The target is a core-binding (CB) domain-containing protein from Streptomyces rapamycinicus, and the sequence used here may be a single domain of it.

Target sequence: MGPGLALSVFVTALSEKWPVLERHERAAEWLQIGLDLGRAPRTIDAYARGLSEFLLACERDGIDPEGANRSHVASFVGELRTQLPLPVR

The binder is a nanobody, numbered sequentially along its chain rather than by an antibody scheme.

Starting nanobody: QVQLVESGGGLVQAGGSLRLSCAASGRTSSILAMGWFRQAPGKERESVAAIVWSSGTAHYADSVKGRFTISRDNSKNTVYLQMNSLKPEDTAVYYCAAGDKNTDSIENFFPYWGQGTQVTVSS

Structure prediction before any mutation:
Amino acid sequence: MGPGLALSVFVTALSEKWPVLERHERAAEWLQIGLDLGRAPRTIDAYARGLSEFLLACERDGIDPEGANRSHVASFVGELRTQLPLPVR
Amino acid sequence: QVQLVESGGGLVQAGGSLRLSCAASGRTSSILAMGWFRQAPGKERESVAAIVWSSGTAHYADSVKGRFTISRDNSKNTVYLQMNSLKPEDTAVYYCAAGDKNTDSIENFFPYWGQGTQVTVSS
């Protein structure tokens, strides 16, 4: 079965679960790229949670997450990857 | 782990209506969506409609928009497909499916399927 309605309904479910992503277009685009590249839904869900927590903290502190340089974003993404199960051993 | 049981199929004349039901049971806590798919003889299975379980937000294939309505009853773990203005082209086996975030790819997002219910629309 192709990704047609499955992709649409999954994206909708993520947006409703973590609404801050709708306010941050680049983060939403990054997650969509992961989906298009075939990353597992559970991996994208975990990334969405971590990004949402980061973005909410940025909003509360008055920090522009796109103004936070790319090394901060890359470090945060790197920490998410080490916290998520990967094929190891 | 999740069982899906469809009902409501049958024979109806073109222009008529049918309502399909699908009851889910088992380990439903990871289910994000439920949907209806159909397969006509000699054709590939195609998506018809899907609903986000928590909010009730619905998605439809273009071929059924305005004629079919998907809805859900969370208290009964049941999804419905109201089919109006039926056409002979809607003749198919209709399958209920449940989508789970704990799958390996978006192509396998719907790992749970019912056995199907026949809908036949005569002209």

The site on the target is mostly helical. One stretch, from Leu5 to Lys17, presents nonpolar residues such as Ala6, Val9, Phe10 and Ala13, with charged Glu16 and Lys17 at its end. A second contributes Pro41, Arg42 and Asp45.

Every structure here is computed, and every verdict on binding comes from a prediction about the interface, not from a measurement. Each mutant is made from, and compared with, the best design so far, called the incumbent.

## Mutant 1: position 110

F110L gives a poorer predicted binder. In the incumbent, Phe110 of the nanobody's CDR3 rests against the target's Ala6. Leucine is also hydrophobic but lacks the broad, flat ring, which may be needed to cover so small a side chain. The mutant cannot be placed reliably on the target, so its own contacts are unknown.

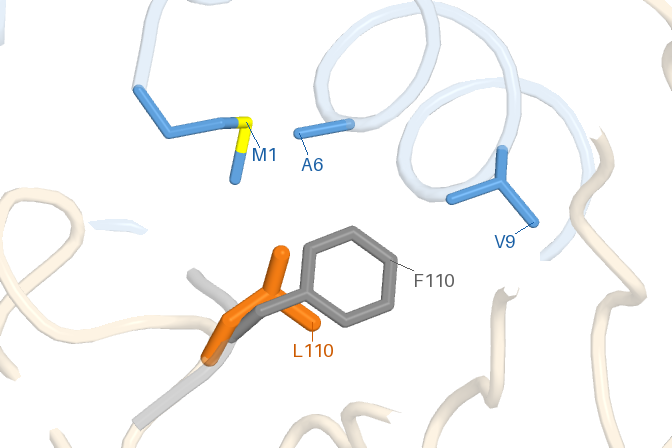
F110L (old side chain gray, new one orange) is laid onto the earlier pose beside target residues Met1, Ala6 and Val9 (blue). Only one of the repeated predictions is pictured each time, with dashes for its possible hydrogen bonds; the discussion ignores those that don't recur across predictions.

## Mutant 2: position 51

The I51F mutant is a poorer predicted binder. Ile51 in CDR2 only grazes the target's Val9, and the phenylalanine version yields no dependable complex. So marginal a contact does not explain the result, though a bulky ring might disturb the nanobody's own packing.

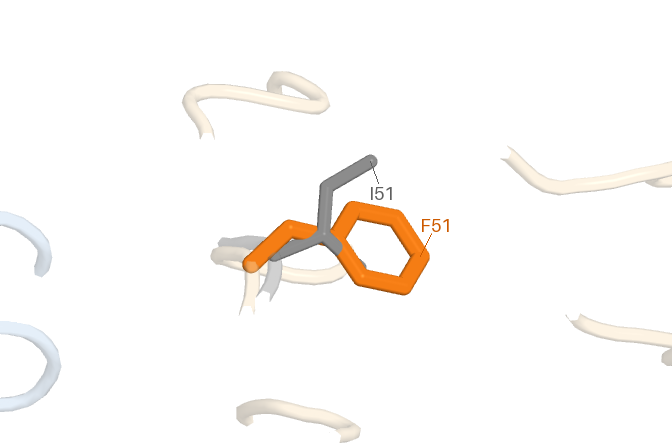
I51F is shown with no target residue near enough to draw.

## Mutant 3: positions 50, 52 and 106

Together, A50I, V52L and I106M make a poorer predicted binder. In the incumbent, Ala50 meets the target's Val9, Val52 its Thr12 and Ala13, and Ile106 its Ala6, Leu7 and Phe10. The replacements are larger or longer and could crowd a close fit, but the mutant's placement is uncertain and none can be blamed individually.

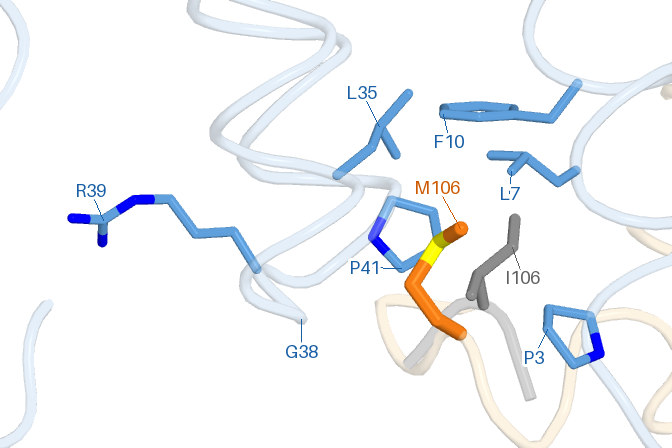
I106M is superimposed on the earlier pose, near target residues including Leu7, Phe10 and Pro41.

## Mutant 4: position 55

S55G leaves an equally good predicted binder, or nearly so. Ser55 in CDR2 hydrogen-bonds to the target's Glu16, and glycine does so through its backbone. The nanobody's Ser54 and Val52 also engage Glu16, while its Ala33 and Ala50 lose the target's Val9. The serine side chain seems dispensable when the loop can satisfy the carboxylate in other ways. The incumbent stays.

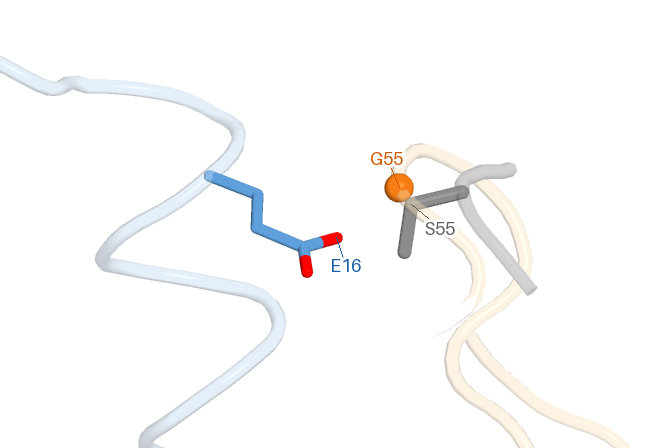
S55G appears beside the target's Glu16.

## Mutant 5: position 106

With I106G, the nanobody is a poorer predicted binder. Ile106 in CDR3 lies across the target's Ala6, Leu7 and Phe10, whereas the glycine mutant has no trustworthy docked position. Removing the side chain probably leaves this hydrophobic patch uncovered and may also loosen the loop.

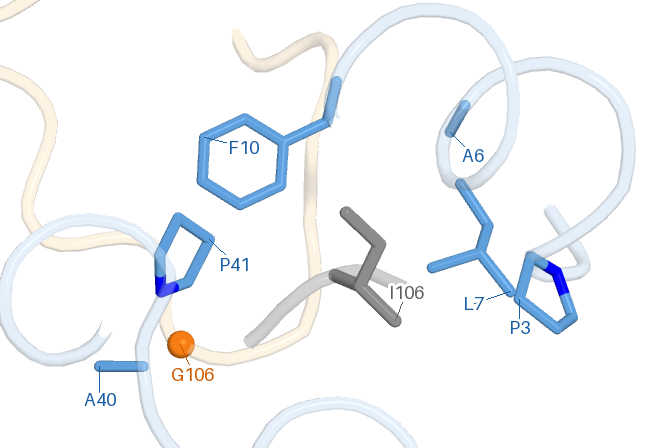
I106G is overlaid on the earlier pose, with the target's Ala6, Leu7, Phe10 and Pro41 among the residues drawn.

## Mutant 6: position 54

S54E produces a better predicted binder and becomes the incumbent. Ser54 in CDR2 only brushes the target's Glu16, and the glutamate makes no lasting contact with the target. The contacts therefore do not account for the gain.

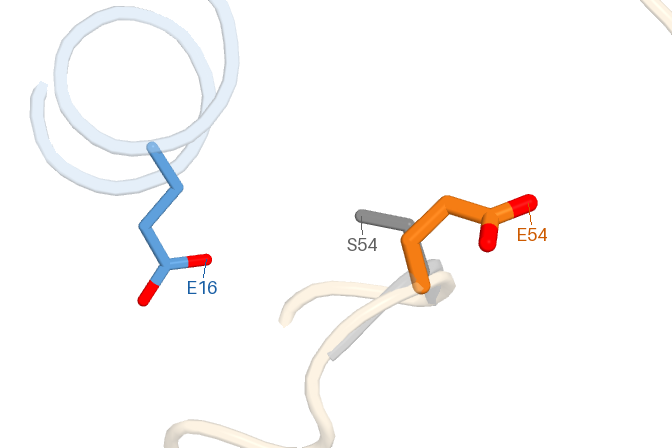
S54E is shown with Glu16 of the target.

## Mutant 7: positions 32, 104 and 109

The combination of L32V, D104E and F109L is a poorer predicted binder. In the incumbent, Leu32 of CDR1 touches the target's Phe10 and Ala13, Phe109 covers its Ala6 and Phe10, and Asp104 skims its Ala40 to Arg42. No reliable complex emerges. Shrinking both neighbors of Phe10 is a plausible cause, but the longer acid could also contribute.

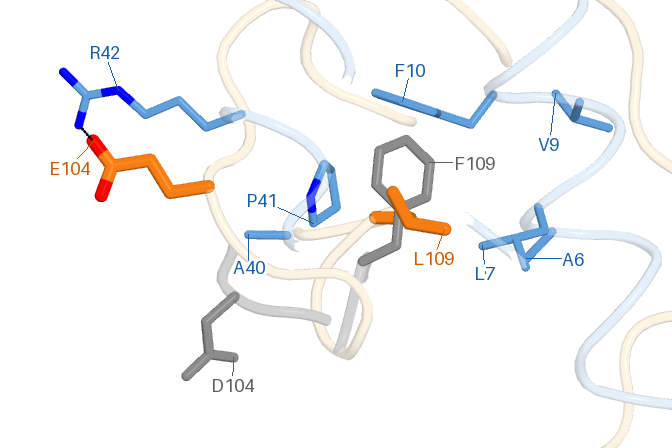
F109L and D104E are shown among target residues including Ala6, Phe10 and Arg42.

## Mutant 8: positions 101, 103 and 111

K101P, T103V and P111A together give a better predicted binder, and all are carried forward. Lys101 in CDR3 forms a salt bridge with the target's Asp45 in the starting design, but also sits near the like-charged Lys17. Proline removes that charge and keeps the backbone hydrogen bond to the target's Arg42. Where Thr103 makes only glancing contact, valine rests on the target's Pro41 and bonds to Arg42, backbone to backbone. Position 111 stays clear of the target.

Elsewhere, the nanobody's Asn102 gains a hydrogen bond to Arg42, its His59 bonds to the target's Ser8, and its Ile106 reaches Pro41. Less repulsion and a better seated loop could both help, though the credit belongs to the set.

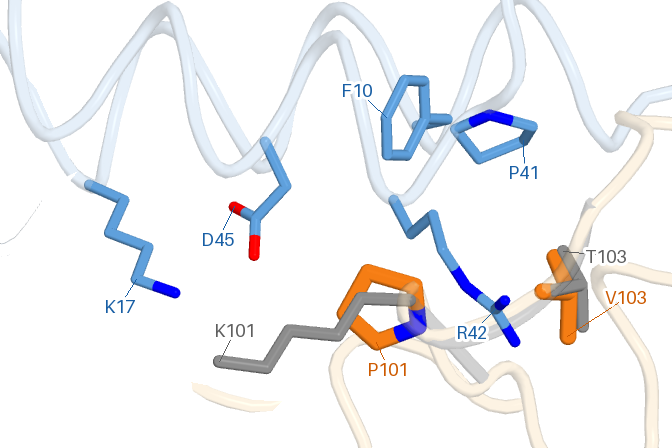
K101P and T103V appear with the target's Phe10, Lys17, Pro41, Arg42 and Asp45.

## Mutant 9: positions 51, 55 and 106

I51V, S55N and I106V yield a much poorer predicted binder. Val106 keeps the target's Ala6 and Leu7 but no longer reaches Phe10 or Pro41. Asn55 touches the target's Glu16 without serine's hydrogen bond, and Val51 loses its faint contact with the target's Val9. The nanobody's Leu32 also leaves Phe10, and its Thr57 stops bonding to Glu16. New contacts from its Glu54 and Phe110 apparently cannot offset these scattered losses.

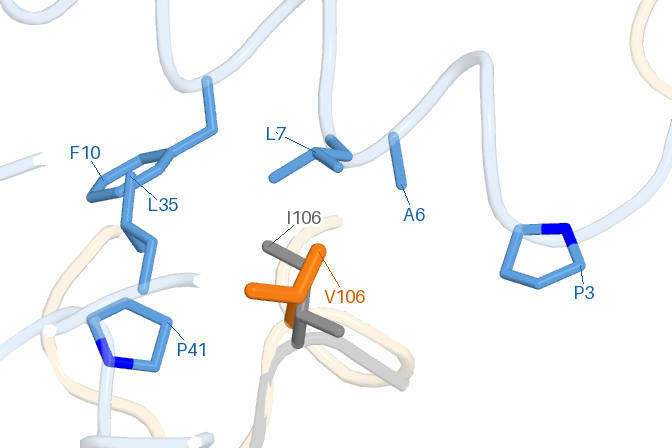
I106V is shown near target residues including Ala6, Leu7, Phe10 and Pro41.

## Mutant 10: position 110

The F110I mutant is a far poorer predicted binder. Phe110 lies against the target's Ala6, and with isoleucine the model finds no convincing arrangement. Since leucine also falls short here, the position seems to need the size or shape of the ring as well as hydrophobicity.

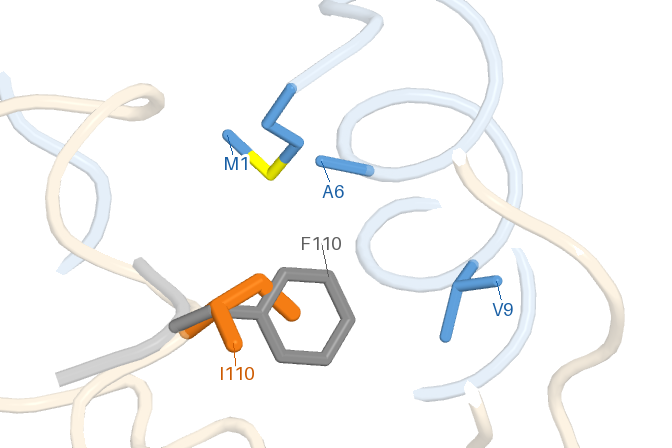
F110I appears with the target's Met1, Ala6 and Val9.

## Mutant 11: position 107

E107M is neither a better nor a poorer predicted binder to any clear degree. Glu107 in CDR3 just reaches the target's Pro3, while methionine settles against Gly2 and Pro3. Extra contact with this possibly mobile chain end seems to add little, and the incumbent is kept.

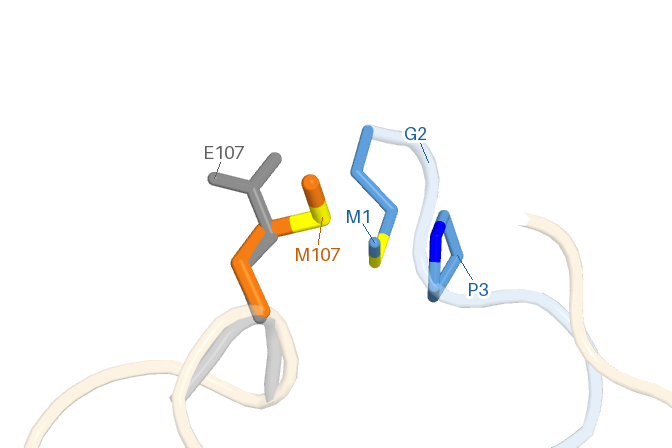
E107M is shown beside Met1, Gly2 and Pro3 of the target.

## Mutant 12: positions 54, 101 and 103

E54S, P101K and V103T, which restore the starting residues, make a poorer predicted binder. Lys101 again approaches the target's Lys17, Thr103 loses its hold on the target's Pro41 and Arg42, and Ser54 returns to grazing Glu16. The side-chain bonds from the nanobody's Asn102 and Asp104 to Arg42 disappear, as does that from its His59 to the target's Ser8. Ala111 remains, so it appears unable to sustain those contacts alone.

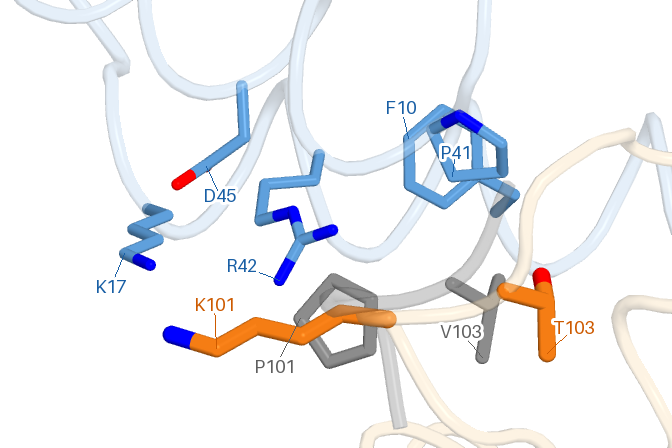
P101K and V103T are shown with the target's Phe10, Lys17, Pro41, Arg42 and Asp45.

## Mutant 13: positions 104, 105 and 106

A much poorer predicted binder results from D104G, S105N and I106L. In the incumbent, Asp104 forms a salt bridge with the target's Arg42, Ser105 skirts its Pro41, and Ile106 spans its Ala6, Leu7, Phe10 and Pro41. The mutant's binding mode is unresolved. Losing the charge pair and moving the side-chain branch at 106 are both plausible costs.

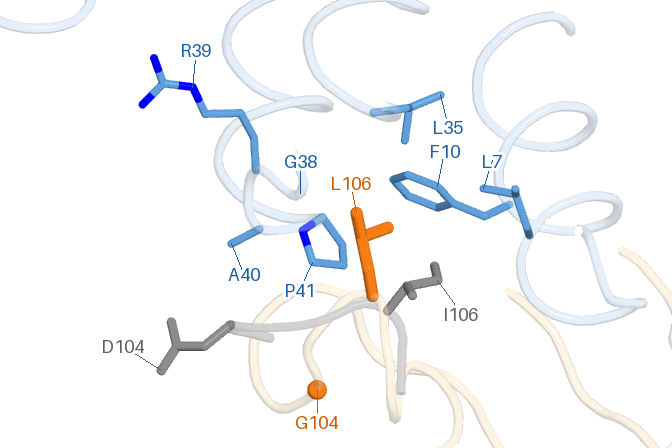
I106L and D104G appear among target residues including Leu7, Phe10 and Pro41.

## Mutant 14: position 32

L32Y is a better predicted binder and takes over as the incumbent. Tyrosine keeps leucine's contacts with the target's Phe10 and Ala13, then extends to hydrogen-bond with its Lys17 and Asp45. The nanobody's Phe110 also picks up the target's Val9. Tyrosine probably suits this boundary because its ring covers nonpolar surface while its hydroxyl can both donate and accept hydrogen bonds among the charges beyond.

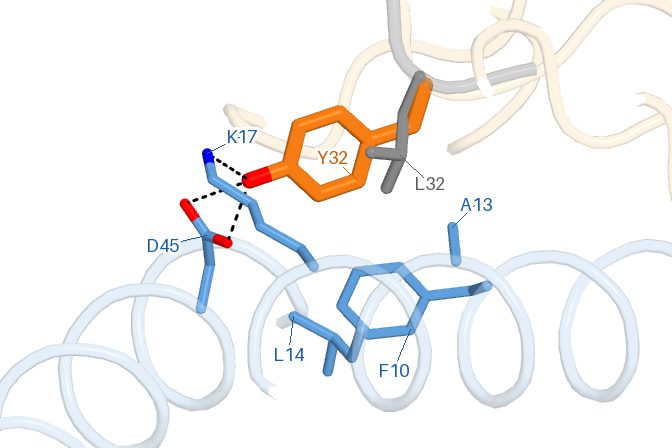
L32Y is shown with the target's Phe10, Ala13, Leu14, Lys17 and Asp45.

## Mutant 15: positions 52, 102 and 109

With V52I, N102D and F109W, the design is a far poorer predicted binder. The incumbent's Val52 fits against the target's Thr12 and Ala13, its Asn102 bonds to Arg42, and its Phe109 covers Ala6, Val9 and Phe10. The mutant has no credible pose. An acid near arginine looks attractive, but any benefit may be outweighed by crowding from the larger residues.

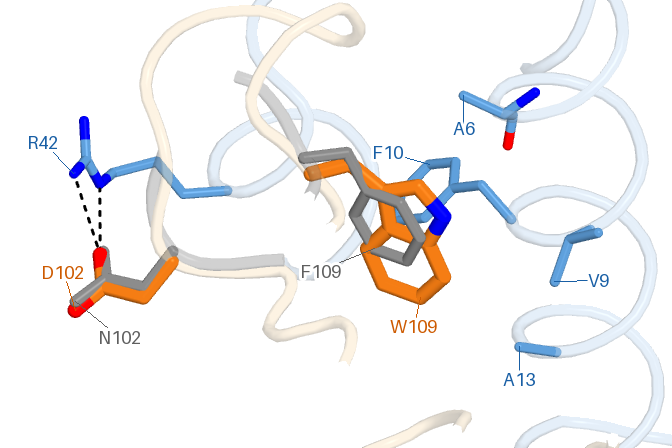
F109W and N102D appear with target residues including Val9, Phe10 and Arg42.

## Mutant 16: position 57

T57V makes a much poorer predicted binder. Valine matches the shape of this CDR2 threonine and still touches the target's Thr12, but it has no hydroxyl to bond with the target's Glu16. The nanobody's framework Phe37 also loses the target's Met1. So large an effect from swapping a hydroxyl for a methyl suggests that the hydrogen bond matters.

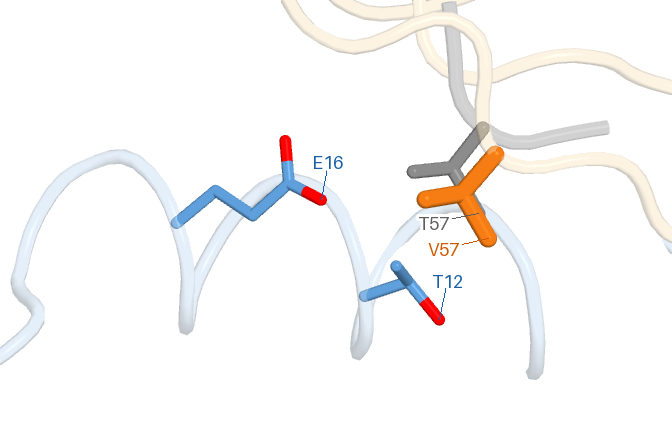
T57V is shown beside the target's Thr12 and Glu16.

## Mutant 17: positions 32, 52 and 59

The mutant carrying Y32I, V52F and H59V is a far poorer predicted binder. Its position on the target is too uncertain to read. Isoleucine cannot make Tyr32's hydrogen bonds to the target's Lys17 and Asp45, nor valine those of His59 to its Ser8 and Thr12. Phenylalanine may also be too large for Val52's place against the target's Thr12 and Ala13.

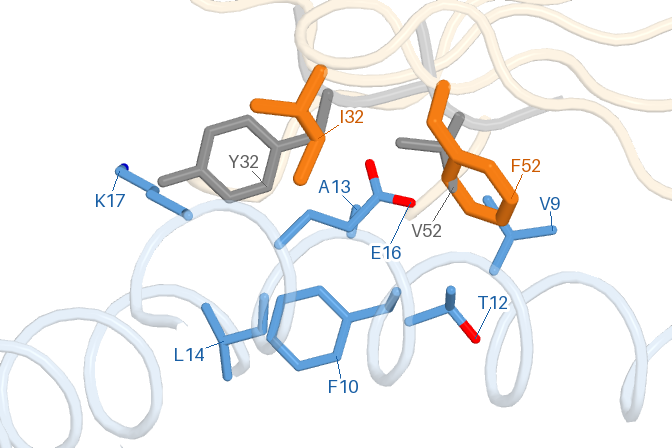
V52F and Y32I appear among target residues including Thr12, Ala13 and Lys17.

## Mutant 18: positions 32, 101 and 105

Y32S, P101L and S105V add up to a much poorer predicted binder. Ser32 retains none of tyrosine's contacts, presumably because its hydroxyl cannot reach. Leu101 touches the target's Phe10 but gives up proline's contact with Asp45 and backbone bond to Arg42. Val105, like serine, only grazes the target's Pro41, and the nanobody's Ala33 and Ala50 lose the target's Val9. The separate costs cannot be untangled.

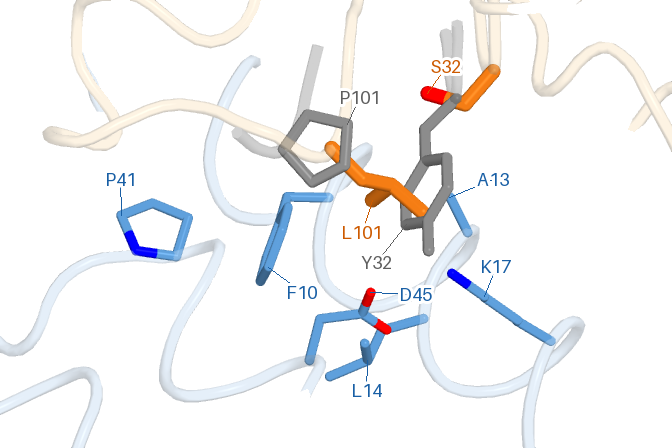
P101L and Y32S are shown with target residues including Phe10, Lys17 and Asp45.

## The final design

The best design is mutant 14, which carries L32Y, S54E, K101P, T103V and P111A. It is a far better predicted binder than the starting nanobody, although confidence in its modelled interface is only moderate.

Final nanobody: QVQLVESGGGLVQAGGSLRLSCAASGRTSSIYAMGWFRQAPGKERESVAAIVWESGTAHYADSVKGRFTISRDNSKNTVYLQMNSLKPEDTAVYYCAAGDPNVDSIENFFAYWGQGTQVTVSS

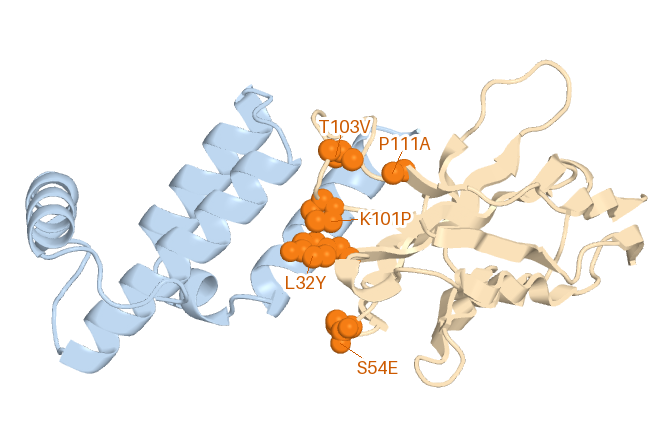
The whole final complex shows the target in pale blue, the binder in pale orange, and side chains that differ from the start as orange spheres.

## What the target wants

The predictions favor close hydrophobic cover of the target's Ala6, Leu7, Val9 and Phe10, supplied by the nanobody's Ile106, Phe109 and Phe110. Single mutations support keeping a substantial side chain at 106 and the ring at 110. Evidence for Phe109, and for small residues at 50 and 52, comes only from combined mutations.

Around that patch, they favor hydrogen-bonding groups with the right reach: Tyr32 for the target's Lys17 and Asp45, Thr57 for its Glu16 and, less certainly, His59 for its Ser8 and Thr12. Against the target's Pro41 and Arg42, they favor the nanobody's Pro101, Asn102, Val103 and Asp104 as a group, combining backbone bonds, nonpolar contact and a salt bridge. Glu54 is favored for reasons the contacts do not reveal, while positions 55 and 107 each tolerate a substitution.

The predictions weigh against trimming the hydrophobic side chains over the patch, removing the hydroxyl at 57 and placing a bulky ring at 51. More tentatively, they also disfavor enlarging residues that already fit closely and putting a positive charge beside the target's Lys17.